A minibinder on the helical face of an SCP2 domain

The binder covers a mostly helical surface of an SCP2 sterol-binding domain-containing protein from Bacillus, where leucines and other nonpolar residues lie among charged side chains.

Target sequence: MSIFEPFIVSFNQKSHLHSLVRHAPLQVCIDTEKGVYFLSIENEVAHAPQQLNSINEGSDTVTISTSYNSALELLYGKIKLREAQTQQLLTISGSLRATLLLEAILFLAKPDEQCA

Starting binder, 64 residues: SMGEVASAFLDAAAEYSDVQRITGDKAAMERIARRAYRLLDELAGYHPELADHWRNRFDDIINQ

In silico complex, binder last:
């Protein structure tokens, strides 16, 4: 089961955010003590593949190394990516463009804290 | 559209970083930064919270 699943559901339901990724696909790798988890956003749809493909299509990949619990806090919107990085809870590598894009979609597509 | 403005900002931020790293051309960096801030002002019309977030990030980039 992917740690990305709640985020994928939220992102895919928030169609107003899809214009942010329309022109550039995004690939994310989160490396944790419990496993390596992949997210792919292409054609404005997020999914969790078993490994990243389409590297030959000029995809940007953001790699995050962190603990499993910190990854969950990040993906549930309990901490922002930049805050986690500044607090040394994770390391991140990737192009500036991909990193800023990921920061935005994590901020905007976080699962809703209150169920209505 | 918000997506076009956001994409243009991301491109400008990446270009700033590349020029700073590769050439250090201060005049080019200043022109790119002015464009990036104009794009953030436009983005704020679509989504002020995102514009604020990216403004803070870009401020860090140009000052760090």
């Amino acid at each position: 089961m992917s740690i990305f699943e709640p985020f994928i559901v939220s992102f895919n339901q928030k169609s107003h955010l899809h214009s942010l990724v329309r022109h550039a696909p995004l690939q994310v790798c989160i490396d944790t003590e419990k496993g390596v988890y992949f997210l792919s956003i292409e054609n404005e749809v997020a999914h969790a593949p078993q490994q990243l493909n389409s590297i030959n299509e000029g995809s940007d990949t953001v790699t995050i190394s962190t603990s499993y619990n910190s990854a969950l806090e990040l993906l549930y919107g309990k901490i922002k990516l930049r805050e986690a990085q500044t607090q040394q809870l994770l390391t991140i590598s990737g192009s500036l463009r991909a990193t800023l894009l990921l920061e935005a979609i994590l901020f905007l597509a976080k699962p809703d804290e209150q169920c209505a | 559209s918000m997506g076009e403005v956001a994409s243009a900002f991301l491109d400008a931020a990446a270009e700033y970083s590349d020029v700073q790293r590769i050439t250090g051309d201060k005049a080019a960096m200043e022109r790119i930064a002015r464009r990036a801030y104009r794009l953030l002002d436009e983005l704020a019309g679509y989504h002020p919270e995102l514009a604020d977030h990216w403004r803070n990030r870009f401020d860090d980039i140009i000052n760090q």

All structures and outcomes here are computed from models of the interface, not measured. Each design mutates the current lead, the best binder so far.

The first design combines E4→I and A13→K in helix 1 with I61→A in helix 3. E4 has no lasting contact, A13 grazes target L96 and L100, and I61 rests on L96. The predicted effect on affinity is severely detrimental. No reliable binding geometry emerges. A lysine beside two leucines may be costly, but the mutations are not separated.

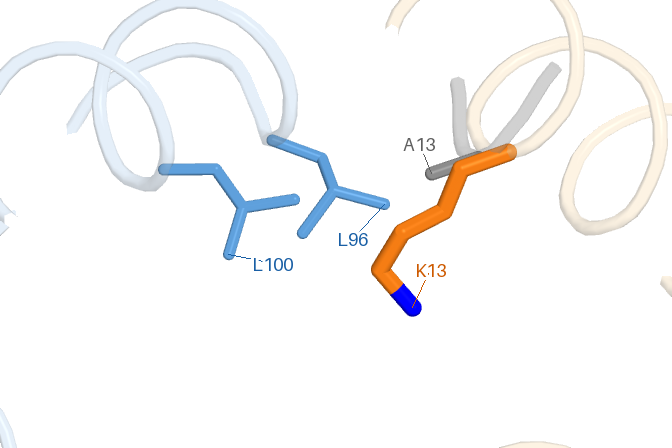
A13→K near target L96 and L100, with the old side chain gray, the new one orange and target residues blue. Here and below, any dashes link polar atoms that lie close in one sampled model; the text counts only contacts that most of the models share.

Next come F9→M, D11→E and S17→A in helix 1. F9 has no regular partner, D11 forms a salt bridge with target R97, and S17 brushes target L96. Predicted binding falls far below the current lead's. The binder's placement becomes uncertain. Glutamate keeps the charge, though its extra length might disturb the bridge.

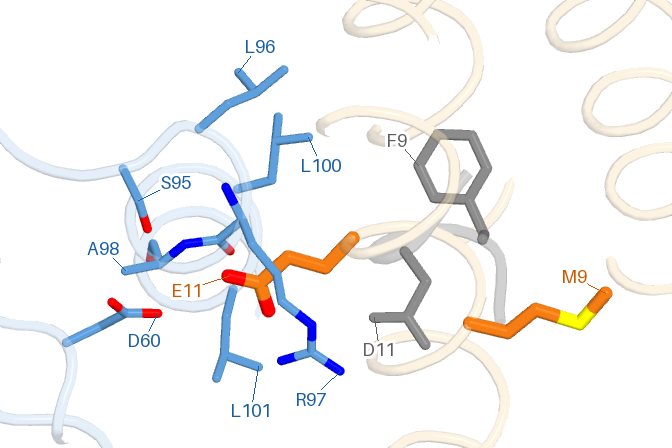
F9→M and D11→E, overlaid on the earlier pose, near target L96, R97 and L100.

L10→H and R57→Q alter both contacting helices. L10 nestles against target R97, L100 and L101, while R57 pairs with target E103 and touches L100 and the similarly charged R82. We would expect this variant to bind much more weakly than the current lead. It has no dependable pose, perhaps because polar histidine replaces leucine poorly among nonpolar neighbors.

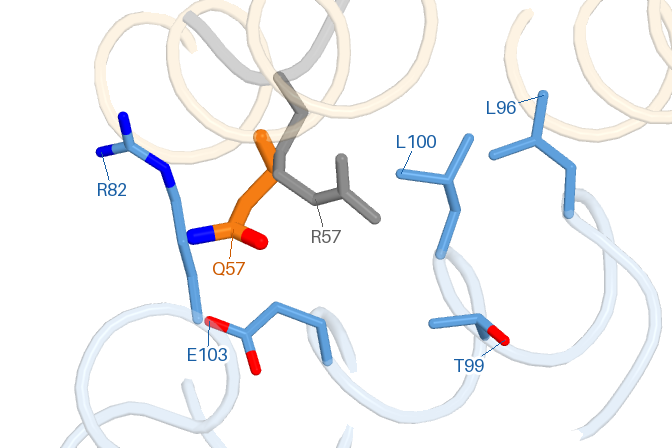
R57→Q near target R82, L100 and E103.

F9→R and L10→E put charges in place of the unengaged F9 and the leucine touching target R97, L100 and L101. This variant is predicted to bind far less tightly than the current lead. No clear complex emerges, plausibly reflecting the cost of burying charge against leucines.

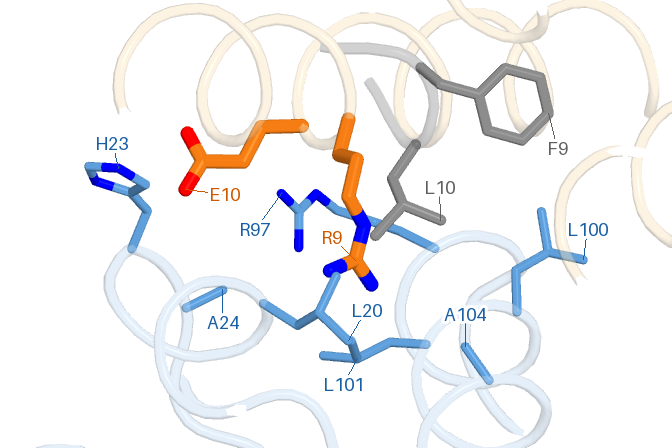
F9→R and L10→E, overlaid on the earlier pose, near target R97, L100 and L101.

S7→N changes a helix 1 residue hydrogen-bonded to target R97, and R57→S removes the arginine paired with target E103. In sum, the prediction is a neutral change. N7 keeps the bond and adds one to the backbone of target S19. Binder S57 hydrogen-bonds to E103, and binder H53 meets target K80 and E103. These gains may offset the lost salt bridge.

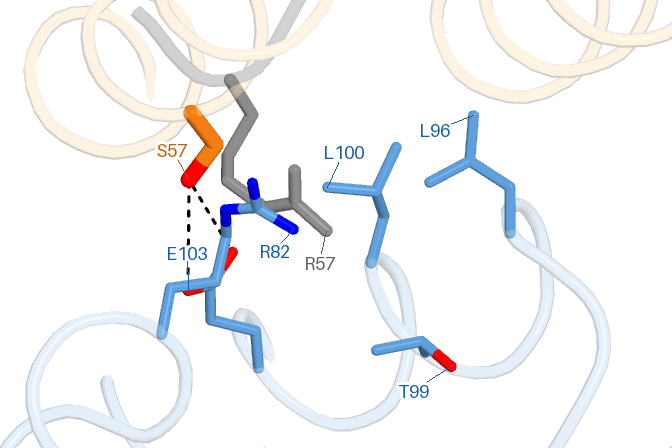
R57→S near target R82, L100 and E103.

Another design repeats S7→N and R57→S and adds W54→H in helix 3. W54 lies against target L100 and A104 and hydrogen-bonds to the L100 backbone. Essentially no effect on affinity is expected. H54 only skims those residues, while N7 bonds to target R97 and the L20 backbone. The tryptophan seems dispensable in this setting.

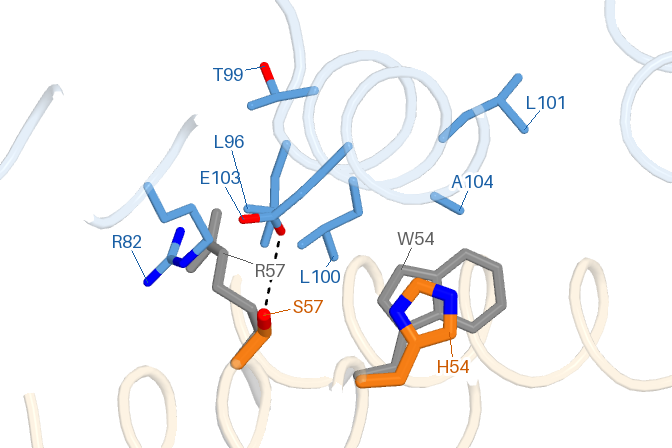
W54→H and R57→S near target L100, E103 and A104.

Still on the starting sequence, A8→G and A14→E in helix 1 accompany R57→A. A8 has no steady partner, A14 grazes target L96 and R97, and R57 lies against target R82, L100 and E103. Predicted binding rises, making this the current lead. E14 leans on R97 and hydrogen-bonds to the backbone of L96 and R97, where amides at the start of a helix probably suit a carboxylate. A57 gives up the salt bridge but may relieve repulsion from R82, and G8 remains unengaged. Their individual shares are unknown.

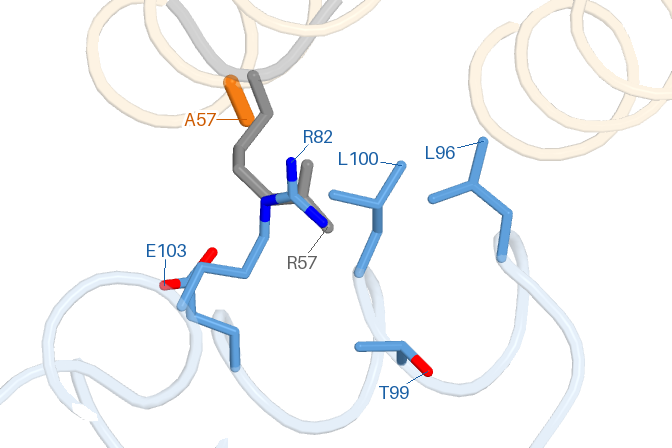
R57→A near target R82, L100 and E103.

L10→H is now paired with E49→Q in helix 3. L10 still sits against target R97, L100 and L101, and E49 lightly touches target F107 and L108. We would expect much weaker binding than the current lead's. The binder cannot be placed reliably, and histidine 10, shared with an earlier loss, is the likelier cause.

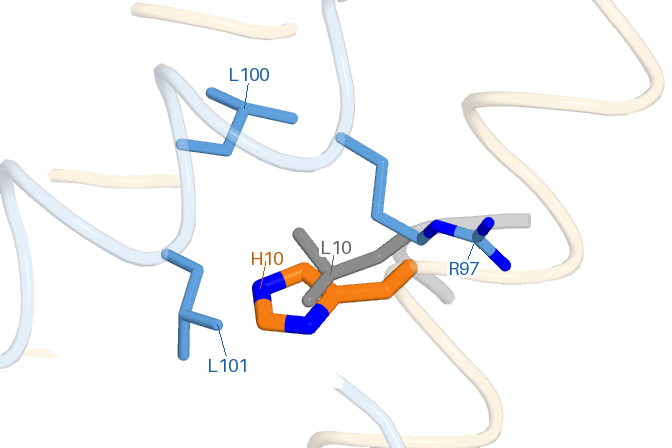
L10→H near target R97, L100 and L101.

S17→F, W54→M and I61→W redistribute aromatic bulk. S17 brushes target L96, I61 rests on it, and W54 engages target L100 and A104. This variant is modelled as binding far less tightly than the current lead. F17 and W61 both press on L96, the binder shifts, and the backbone bonds from positions 54 to target L100 and 14 to target L96 disappear. Two large rings may crowd that leucine.

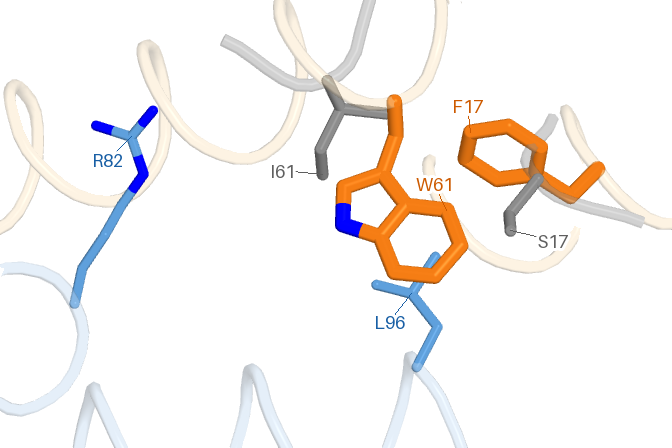
S17→F and I61→W near target R82 and L96.

S17→N comes with L50→Q and H53→E in helix 3. S17 skims target L96, L50 contacts target L20 and L108, and H53 leans on target K80. Overall, a large setback is predicted. N17 settles against L96, but Q50 loses its partners and E53 sits by the negative target E103. Lost nonpolar contact and charge repulsion probably both contribute.

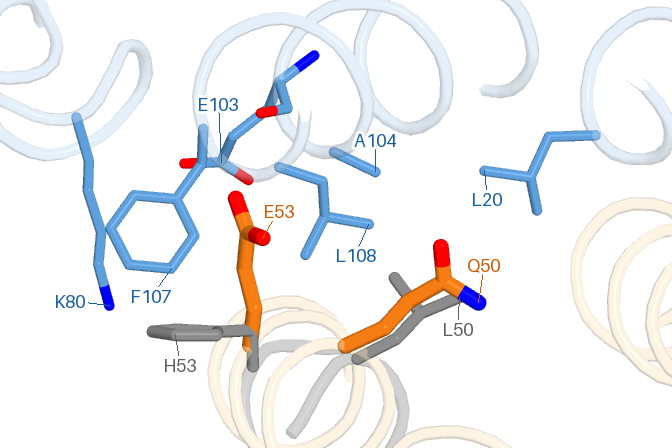
L50→Q and H53→E near target L20, K80, E103 and L108.

L10→M and I61→A exchange nonpolar side chains, the first touching target R97, L100 and L101, the second target L96. The computed effect on affinity is detrimental. M10 loses L100, A61 still reaches L96, and binder E14 loses its bond to the L96 backbone. Methionine may fit less snugly than branched leucine, although the alanine could also matter.

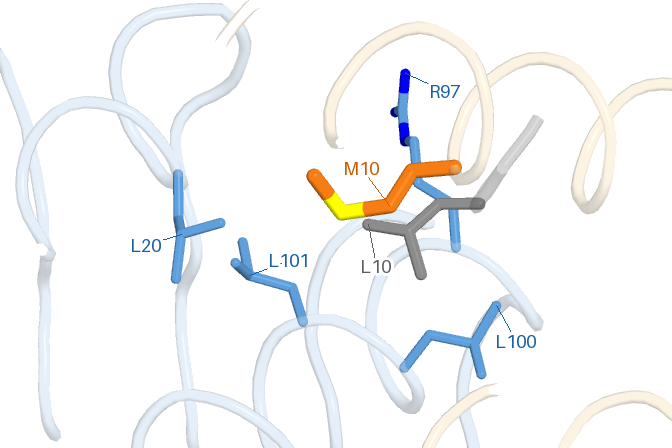
L10→M near target R97, L100 and L101.

E14→Q and S17→P replace the glutamate bonded to the backbone of target L96 and R97 and the serine grazing L96. Predicted binding stays level with the current lead, which is retained. Q14 preserves those bonds and P17 remains marginal, suggesting that position 14 depends more on accepting hydrogen bonds than on charge.

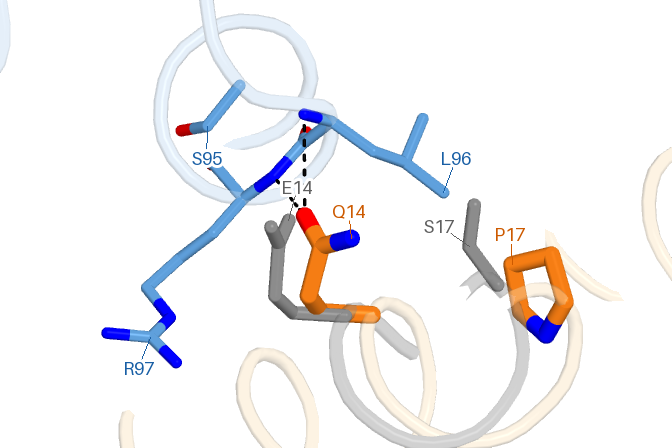
E14→Q and S17→P near target S95, L96 and R97.

F9→W enlarges a ring that now brushes target L100, and D60→E lengthens a helix 3 residue with no stable partner. We would expect stronger binding than the current lead's, and both mutations are carried forward. W9 lies against L100, and E60 forms a salt bridge with target R82. Added reach plausibly helps at either position.

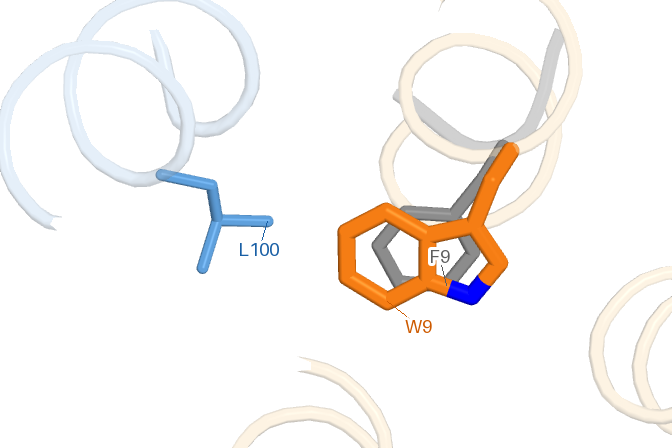
F9→W near target L100.

L10→F and A57→K follow. L10 contacts target R97, L100 and L101, while A57 just reaches target R82 and L100. This variant is predicted to bind far less tightly than the current lead. Its position on the target is unresolved. Phenylalanine may be too bulky for the leucine's site, and lysine restores positive charge near R82.

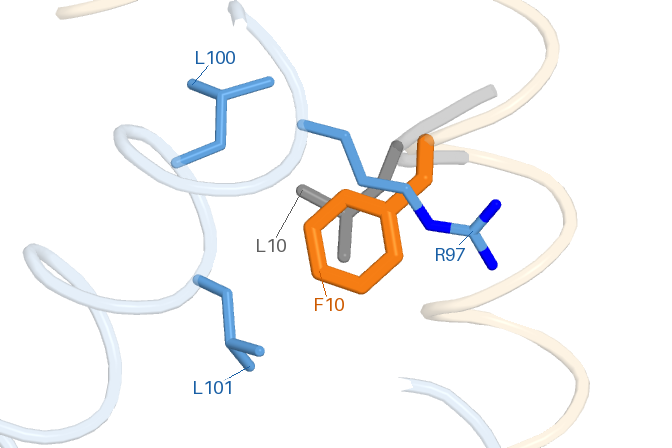
L10→F near target R97, L100 and L101.

W9→F and H53→E replace the tryptophan on target L100 and the histidine now touching target K80, E103 and A104. The net prediction is a setback. F9 scarcely reaches L100, and E53 bridges to target R82 but lies close to E103. Binder L50 also leaves target L20 and L108. The new bridge apparently cannot repay the repulsion and lost packing.

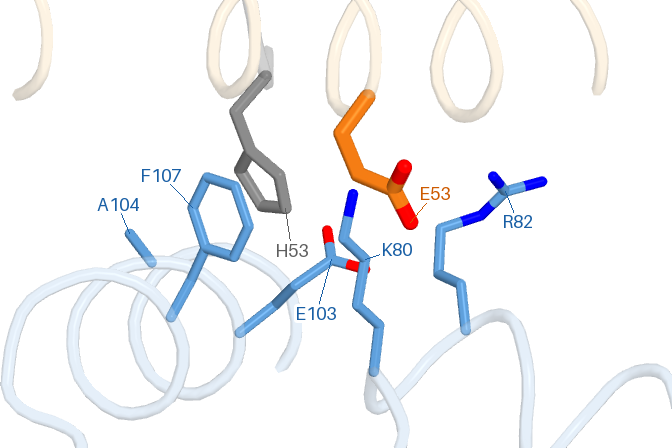
H53→E near target K80, R82 and E103.

E4→I and Q20→R change helix 1 residues that have no sustained contact with the target. The predicted effect on affinity is beneficial, and this design becomes the current lead. Neither new side chain engages the target, so the contacts do not explain the gain.

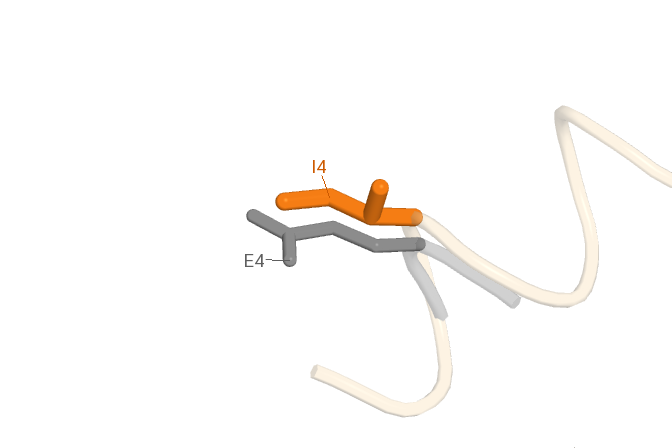
E4→I, with no target residue close enough to draw.

W9→V, A57→D and Q64→D alter the ring on target L100, the alanine skimming target R82 and L100, and an unengaged terminal residue. Predicted binding drops below the current lead's. V9 loses contact and D64 makes none. D57 touches L100 and pairs with R82, but approaches the negative target E103. That repulsion and the missing ring may outweigh the salt bridge.

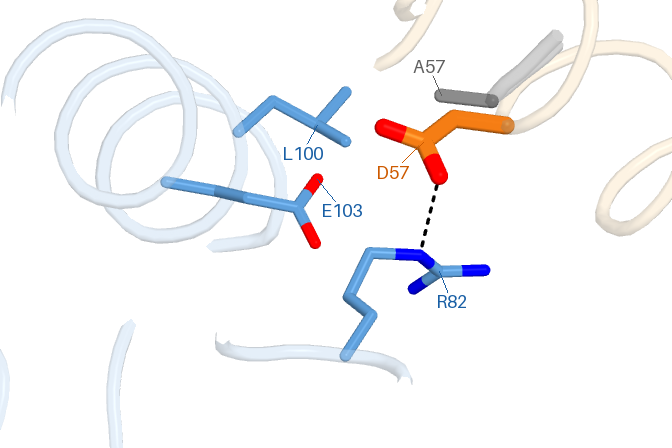
A57→D near target R82, L100 and E103.

The best design carries E4→I, A8→G, F9→W, A14→E, Q20→R, R57→A and D60→E. Its interface is modelled with confidence, and its predicted binding is far better than the starting binder's.

Final sequence: SMGIVASGWLDAAEEYSDVRRITGDKAAMERIARRAYRLLDELAGYHPELADHWRNAFDEIINQ

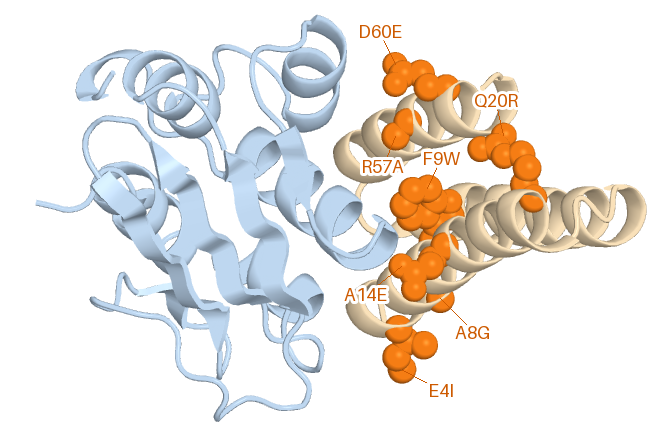
The final complex, with the target pale blue, the binder pale orange and side chains that differ from the start as orange spheres.

The predictions favor a nonpolar center with polar partners around it. On binder helix 1, that means leucine at 10 against target L100 and L101, since every design replacing it fares worse, though always alongside another mutation. They also favor tryptophan at 9 and a hydrogen-bond acceptor at 14 for the backbone of target L96 and R97, with binder S7 and D11 also holding R97.

On helix 3, the favored arrangement has leucine at 50 against target L20 and L108, histidine at 53, a small uncharged residue at 57, and glutamate at 60 reaching target R82. The predictions argue against polar or aromatic residues at 10, paired bulky rings around target L96, and acids at 53 or 57, where pairing with target R82 also means approaching E103.